A minibinder against a Roadblock/LAMTOR2 domain protein

The starting design was a helical minibinder of 91 residues, set against a Roadblock/LAMTOR2 domain-containing protein from Nitrososphaerota. All structures and binding outcomes here were computed, not measured.

Target: MKKIVKIWCRNYYEGFFRFNNDYDINGIMLSYNLSDLCTNLFEINEKIRFVGIINQMGKLIAGDMKKGLTSMERDDGSMRLYLGYAINNVLRRDFDNVFGKVLYTFSEREQIKLLTIPLDDNLLLVSMDKSIDHTELIKKILAVVNKLANS

Starting design: MGELNFFEGLSEEEQIELLAILVQSYVAKKAKKEGGISKEEEKELYQESKDYFVEDVKIDEEIVEKIINLAANKATQSKLRKKINELLMDI

Predicted complex (target, then binder):
Amino acid sequence: MKKIVKIWCRNYYEGFFRFNNDYDINGIMLSYNLSDLCTNLFEINEKIRFVGIINQMGKLIAGDMKKGLTSMERDDGSMRLYLGYAINNVLRRDFDNVFGKVLYTFSEREQIKLLTIPLDDNLLLVSMDKSIDHTELIKKILAVVNKLANS
Amino acid sequence: MGELNFFEGLSEEEQIELLAILVQSYVAKKAKKEGGISKEEEKELYQESKDYFVEDVKIDEEIVEKIINLAANKATQSKLRKKINELLMDI
């Protein structure tokens, strides 16, 4: 029943020494593939609209829209949006020596709420319905992501 | 219209420069992860980026050539990065 899957092991905080050196991961998932991460995030709340992971060049490598929803942008609009996120992620890293690493960014727009979370070289994108209580949802999403990053 | 349009207030040339930064960042990170890369490997990464922009992103080949040529010219990148960060300073 238990599967050991090695996909991506990352440390967001180099100071999380105990997990990396303890090797005490009894009963803890050793790693998630990116597709399983996206599936798990969708299950947190029914008002999540999109969960996806883009690589450094803005290419979607995991995830999709929630079943039954359509993209708000045209076919080529999603690619331009992803490129913008990738560029912003690169440029924000320029301030890591001053402000530390970005933990997440959040945008609240009139029609949608958008969350980005750096995942090593990739970027997790989550869009959610404007009516959601995003404060609690962000905490839950970060908890899932941080657990994966520490495993 | 069908042009690059990531940021209101940036010209097409400025958006080409942003994409060049993206490519350079990708190549530099790859080189760092592998402890350096040969010039031939670097050339292959630029070609991969070109193919991605043409085939997947659907950017005109002429514009992509400008992006790749600019990305390969490392002398201009720090000034452009600083300029764009000042425009995007929304932290």
């Amino acid at each position: 029943m238990k599967k050991i899957v090695k996909i991506w092991c990352r440390n967001y905080y180099e100071g999380f020494f105990r997990f990396n050196n303890d090797y005490d991961i009894n009963g803890i998932m050793l790693s998630y593939n990116l597709s399983d991460l996206c599936t798990n995030l969708f299950e947190i709340n029914e008002k999540i609209r999109f969960v996806g992971i883009i690589n450094q060049m803005g290419k979607l490598i995991a995830g999709d829209m929630k079943k039954g929803l359509t993209s708000m942008e045209r076919d080529d609009g999603s690619m331009r949006l992803y490129l913008g996120y990738a560029i912003n992620n690169v440029l924000r890293r320029d301030f890591d020596n001053v402000f530390g690493k970005v933990l997440y960014t959040f945008s609240e727009r009139e029609q949608i709420k958008l969350l980005t979370i750096p995942l090593d070289d990739n970027l997790l994108l989550v869009s959610m319905d404007k009516s959601i209580d995003h404060t609690e949802l962000i905490k839950k999403i970060l908890a899932v992501v941080n657990k994966l990053a520490n495993s | 219209m069908g042009e690059l349009n990531f940021f209101e207030g940036l010209s097409e040339e400025e958006q080409i420069e942003l994409l060049a930064i993206l490519v350079q960042s990708y190549v530099a990170k790859k080189a760092k992860k592998e402890g350096g890369i040969s010039k031939e490997e670097e050339k292959e990464l630029y070609q991969e980026s070109k193919d991605y922009f043409v085939e997947d992103v659907k950017i005109d080949e002429e514009i992509v050539e400008k992006i790749i040529n600019l990305a390969a010219n490392k002398a201009t990148q720090s000034k452009l990065r600083k300029k764009i960060n000042e425009l995007l300073m929304d932290i």

The binder's first helix laid Leu18, Leu19, Leu22 and Ser25 across a nonpolar patch formed by the target's Met57, Leu83, Ala86, Ile87 and Val90, while Lys29 and Lys33 of the same helix paired with target Asp121. The second helix met the target loop carrying Met57 and Lys59, and the fourth lay along target Leu91, Asp94 and Phe95. Each trial made one swap in the template, meaning the best binder up to that point.

Trial 1 changed leucine 4 to isoleucine, at a loop position with no steady target contact. The model rated binding about equally likely, and the template was kept. Isoleucine found no partner either, which probably explained the tie.

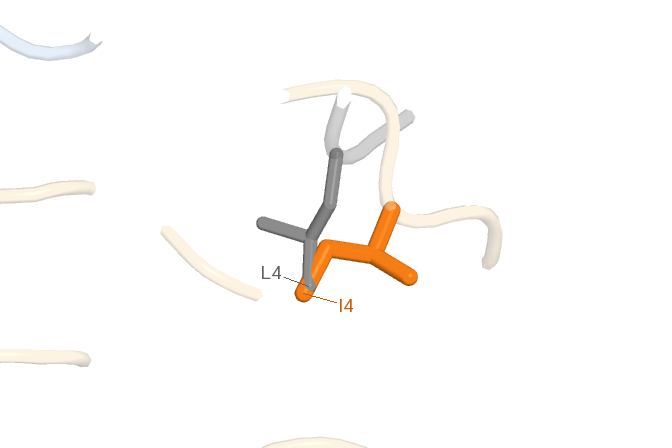
Leucine 4 to isoleucine, with the old binder overlaid on the new pose; close-ups show old side chains in gray, new ones in orange and target residues, when near enough, in blue. These views use one predicted model apiece and draw its polar contacts as dashes; the text goes by what most predictions agree on, which may be fewer bonds.

Trial 2 swapped tyrosine 52 to tryptophan in the second helix. The tyrosine had rested against target Met57 and Lys59, hydrogen bonding to both backbones. Predicted binding was about as likely as before, so tyrosine stayed. Tryptophan added contact with target Met79 but lost the Lys59 hydrogen bond, and binder Asp56 lost its salt bridge to that lysine. Gains and losses may have cancelled.

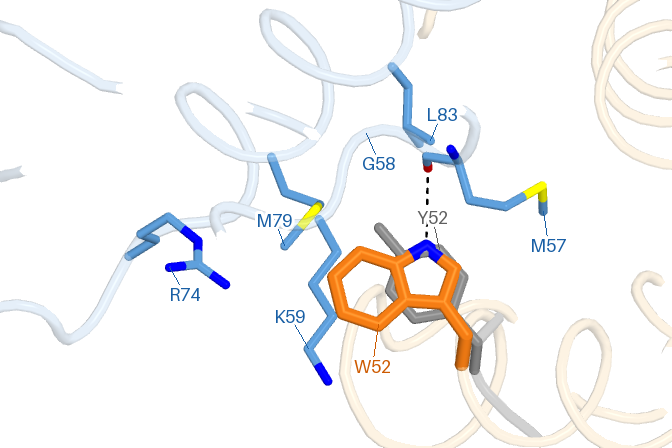
Tyrosine 52 to tryptophan, beside target Met57, Lys59 and Met79.

Trial 3 changed lysine 29 to tyrosine. This first-helix lysine had touched target Gln56 and paired with Asp121, but also sat near the target's positive Arg93. The modelled chance of binding hardly moved, and the swap was dropped. Tyrosine lay against target Gln56 and Asp121, perhaps shedding an attraction and a repulsion together.

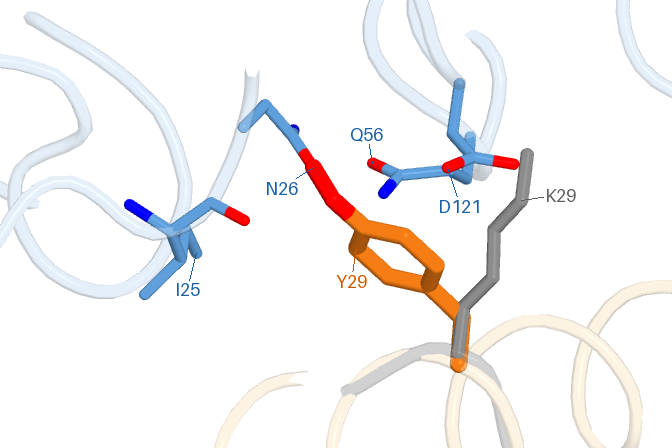
Lysine 29 to tyrosine, overlaid, with target Ile25, Asn26, Gln56 and Asp121.

Trial 4 swapped lysine 33 to asparagine, one turn along, where the lysine had also formed a salt bridge with target Asp121. By the model, binding was no more or less likely, and the template stood. Asparagine hydrogen bonded to the same aspartate, apparently an adequate substitute.

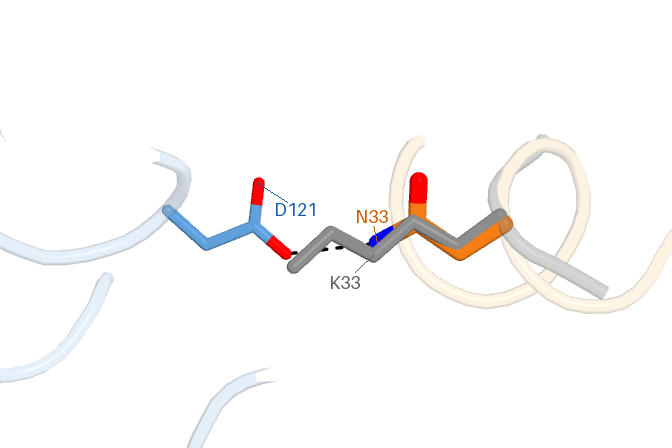
Lysine 33 to asparagine, overlaid, with target Asp121.

Trial 5 changed leucine 88 to phenylalanine in the fourth helix. The leucine had only grazed target Asn88 and Leu91. The model judged this variant more likely to bind, and it became the template. Phenylalanine settled against target Leu91 while binder Asn85 lost that contact. The longer reach probably firmed up a loose part of the interface.

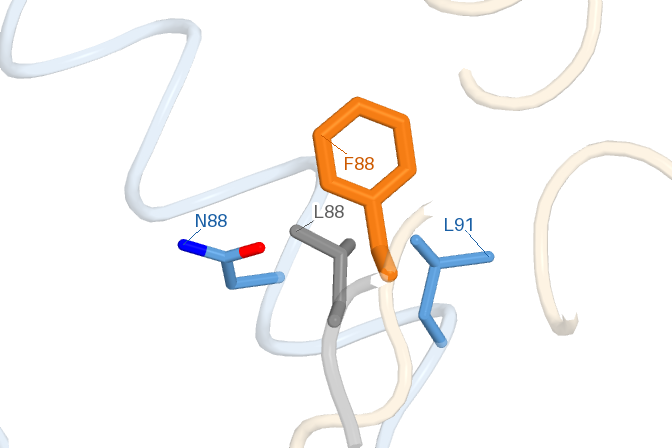
Leucine 88 to phenylalanine, beside target Asn88 and Leu91.

Trial 6 swapped isoleucine 84 to glycine, one turn earlier, where the isoleucine had leaned on target Leu91. Binding became more likely in the model, and the swap was carried forward. Glycine scarcely reached that leucine, so the contacts did not explain the gain. Although glycine usually destabilizes a helix, removing bulk may have let this one sit more comfortably.

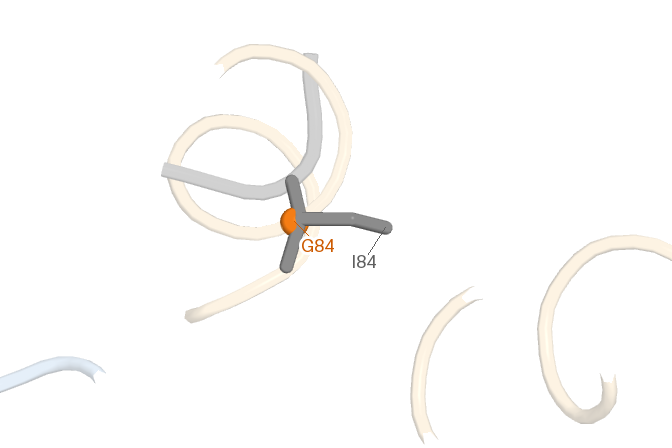
Isoleucine 84 to glycine, overlaid, with no target residue near enough to draw.

Trial 7 changed phenylalanine 7 to tyrosine, in a loop where the ring had touched target Leu83 and Ile87. The variant was predicted to be about as likely to bind and was set aside. The pose shifted, with tyrosine touching target Gly84 and hydrogen bonding to its backbone, and binder Phe6 reaching target Ile87. One arrangement seemingly replaced another of similar worth.

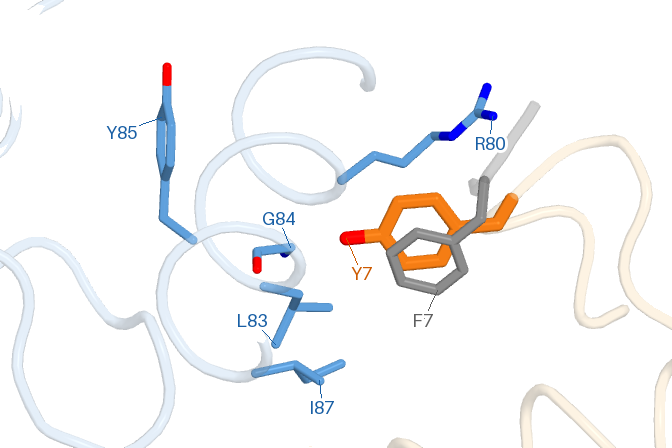
Phenylalanine 7 to tyrosine, with target Leu83, Gly84 and Ile87.

Trial 8 swapped asparagine 85 to glutamine, at a fourth-helix position hydrogen bonded to target Asp94. The computed likelihood of binding held level, so asparagine remained. Glutamine made the same bond, suggesting that either amide could span the gap.

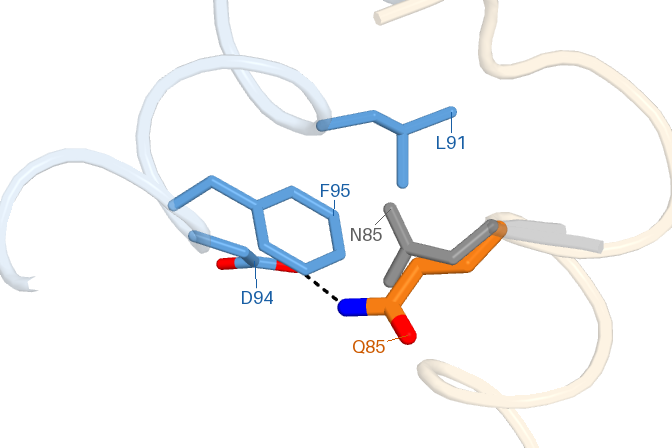
Asparagine 85 to glutamine, with target Leu91, Asp94 and Phe95.

Trial 9 changed phenylalanine 88 to glutamate. In the template, the ring lay against target Asn88 and Leu91. The model found the two designs similarly likely to bind, and phenylalanine was retained. Glutamate still rested on target Leu91 and added a salt bridge to target Arg92, which may have compensated for the missing ring.

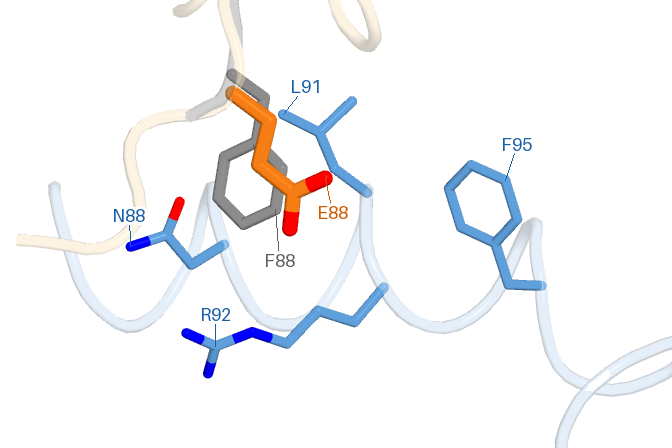
Phenylalanine 88 to glutamate, with target Asn88, Leu91, Arg92 and Phe95.

Trial 10 swapped aspartate 90 to asparagine in the binder's tail, where the aspartate had paired with target Arg92. The predicted odds of binding stayed much the same, as did the template. Asparagine held no steady contact, while binder Ile21 gained one with target Leu91. The salt bridge probably contributed little.

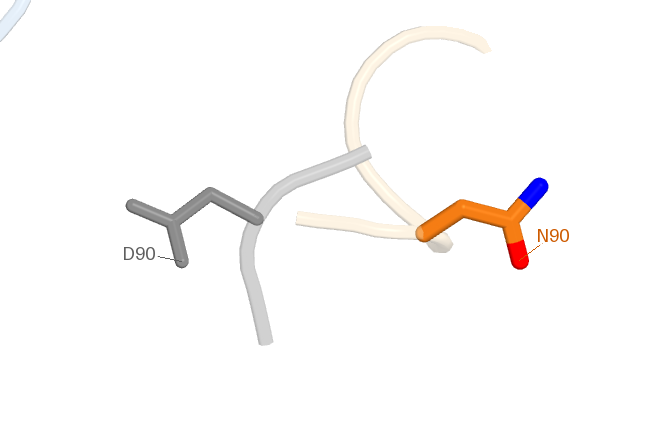
Aspartate 90 to asparagine, overlaid, with no target residue near enough to draw.

Trial 11 changed glutamate 41 to lysine, at a second-helix site without a lasting target contact. Binding was about equally likely by the model, and glutamate stayed. Lysine was also unengaged, presumably leaving the charge reversal little to act on.

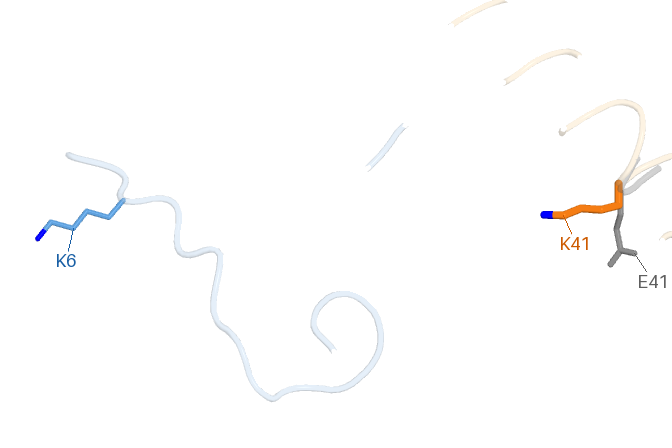
Glutamate 41 to lysine, with target Lys6.

Trial 12 swapped methionine 89 to glycine, just past the fourth helix. The methionine had touched target Phe95 at the start but had no steady partner in the template. This design was more likely to bind, by the model, and took over as the template. Glycine only brushed target Leu91, but binder Ile21 and Asn85 both gained contact with that leucine, and binder Phe88 gained a backbone hydrogen bond to target Asn88. A more flexible backbone may have helped these residues settle.

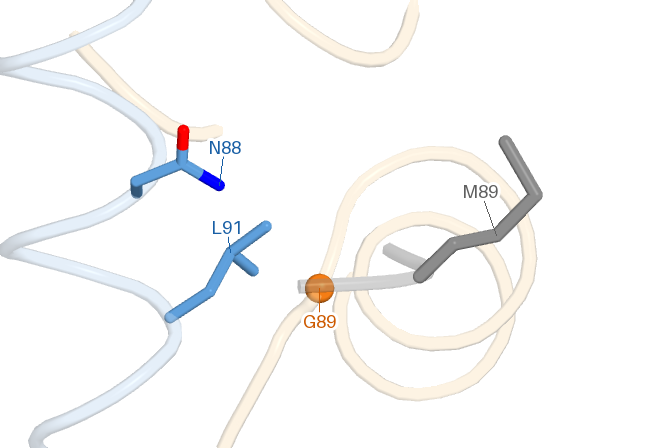
Methionine 89 to glycine, with target Asn88 and Leu91.

Trial 13 changed leucine 22 to arginine. This first-helix leucine had nestled among target Met57, Ala86 and Ile87. The model rated the variant far less likely to bind, and it was discarded. No reliable pose emerged to show new contacts, but burying a long, charged side chain in a nonpolar patch was a plausible cause.

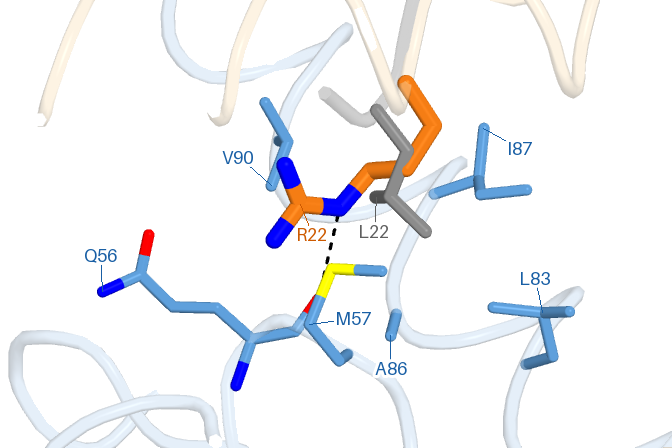
Leucine 22 to arginine, with target Met57, Ala86 and Ile87.

Trial 14 swapped glutamate 8 to arginine, at a loop position with no consistent target partner. The modelled prospect of binding was essentially unchanged, and the template held. Arginine formed no stable contact either, so charge seemed unimportant here.

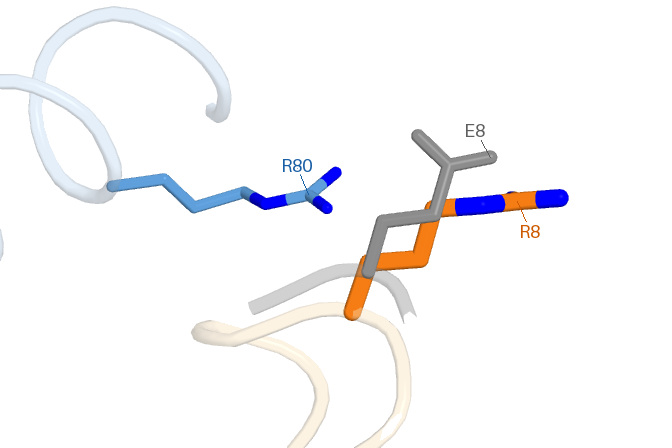
Glutamate 8 to arginine, with target Arg80.

Trial 15 changed leucine 22 to tyrosine, again at the site facing target Met57, Ala86 and Ile87. Binding became far less likely in the model, so leucine was kept. The variant could not be placed with confidence. Since tyrosine is uncharged, charge alone could not explain both losses at this position; excess size or polarity fitted both.

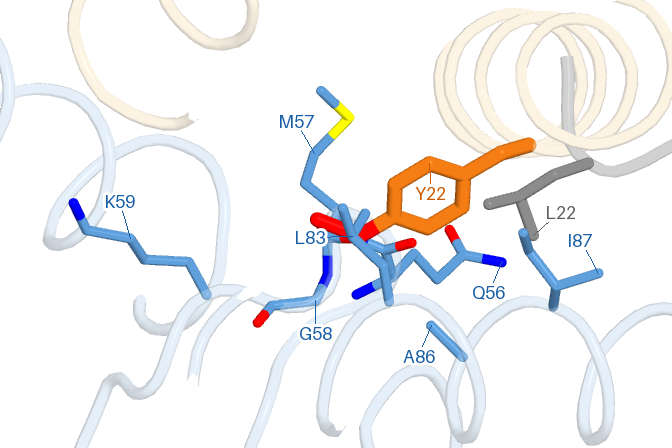
Leucine 22 to tyrosine, with target Met57, Leu83, Ala86 and Ile87.

Trial 16 swapped glycine 84 to methionine, where the binder's fourth helix had only skimmed target Leu91. The result was less likely to bind, by the model, and glycine remained. Methionine made no firmer contact, and binder Phe88 lost its packing against target Gly84 and Asn88, along with its backbone hydrogen bond. As isoleucine had also trailed glycine, bulk here probably kept the helix from seating closely.

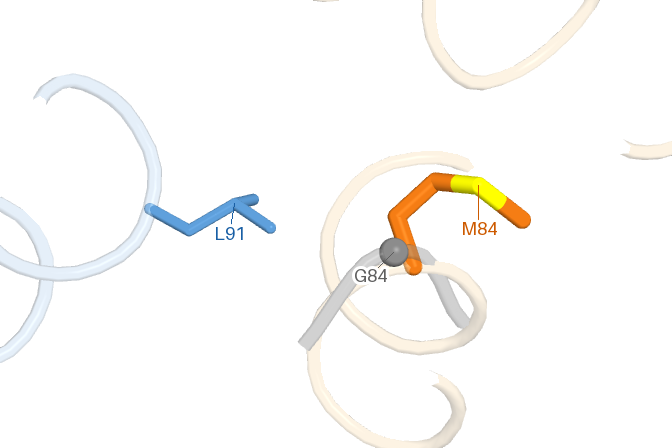
Glycine 84 to methionine, with target Leu91.

The best design overall came from trial 12 and combined leucine 88 to phenylalanine, isoleucine 84 to glycine and methionine 89 to glycine. The model placed its interface confidently and rated it far more likely to bind than the start.

Final design: MGELNFFEGLSEEEQIELLAILVQSYVAKKAKKEGGISKEEEKELYQESKDYFVEDVKIDEEIVEKIINLAANKATQSKLRKKGNELFGDI

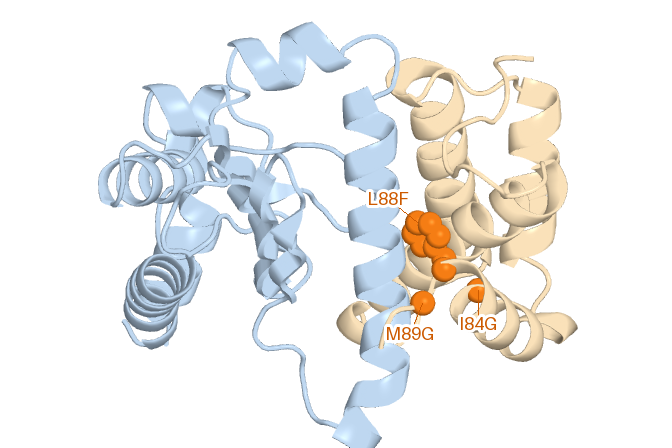
The final complex, with the target pale blue, the binder pale orange and the side chains that differ from the start as orange spheres.

The predictions favored a binder that covered the target's nonpolar surface from Met57 to Leu91 without crowding it. Binder position 22 was the most sensitive site tested, calling for a medium-sized nonpolar side chain such as leucine. Binder Phe6, Phe7, Leu18, Leu19, Tyr26 and Phe53 supplied surrounding packing, though only Phe7 was varied. Binder position 88 did best with a side chain that reached target Leu91, whether phenylalanine or a glutamate that also paired with target Arg92, and glycine was preferred at binder positions 84 and 89.

Polar contacts with target Lys59, Arg92, Asp94 and Asp121 tolerated single swaps, and changes at unengaged binder positions 4, 8 and 41 gained nothing. What the predictions argued against was bulk at binder position 84 and, above all, a large polar or charged side chain at binder position 22.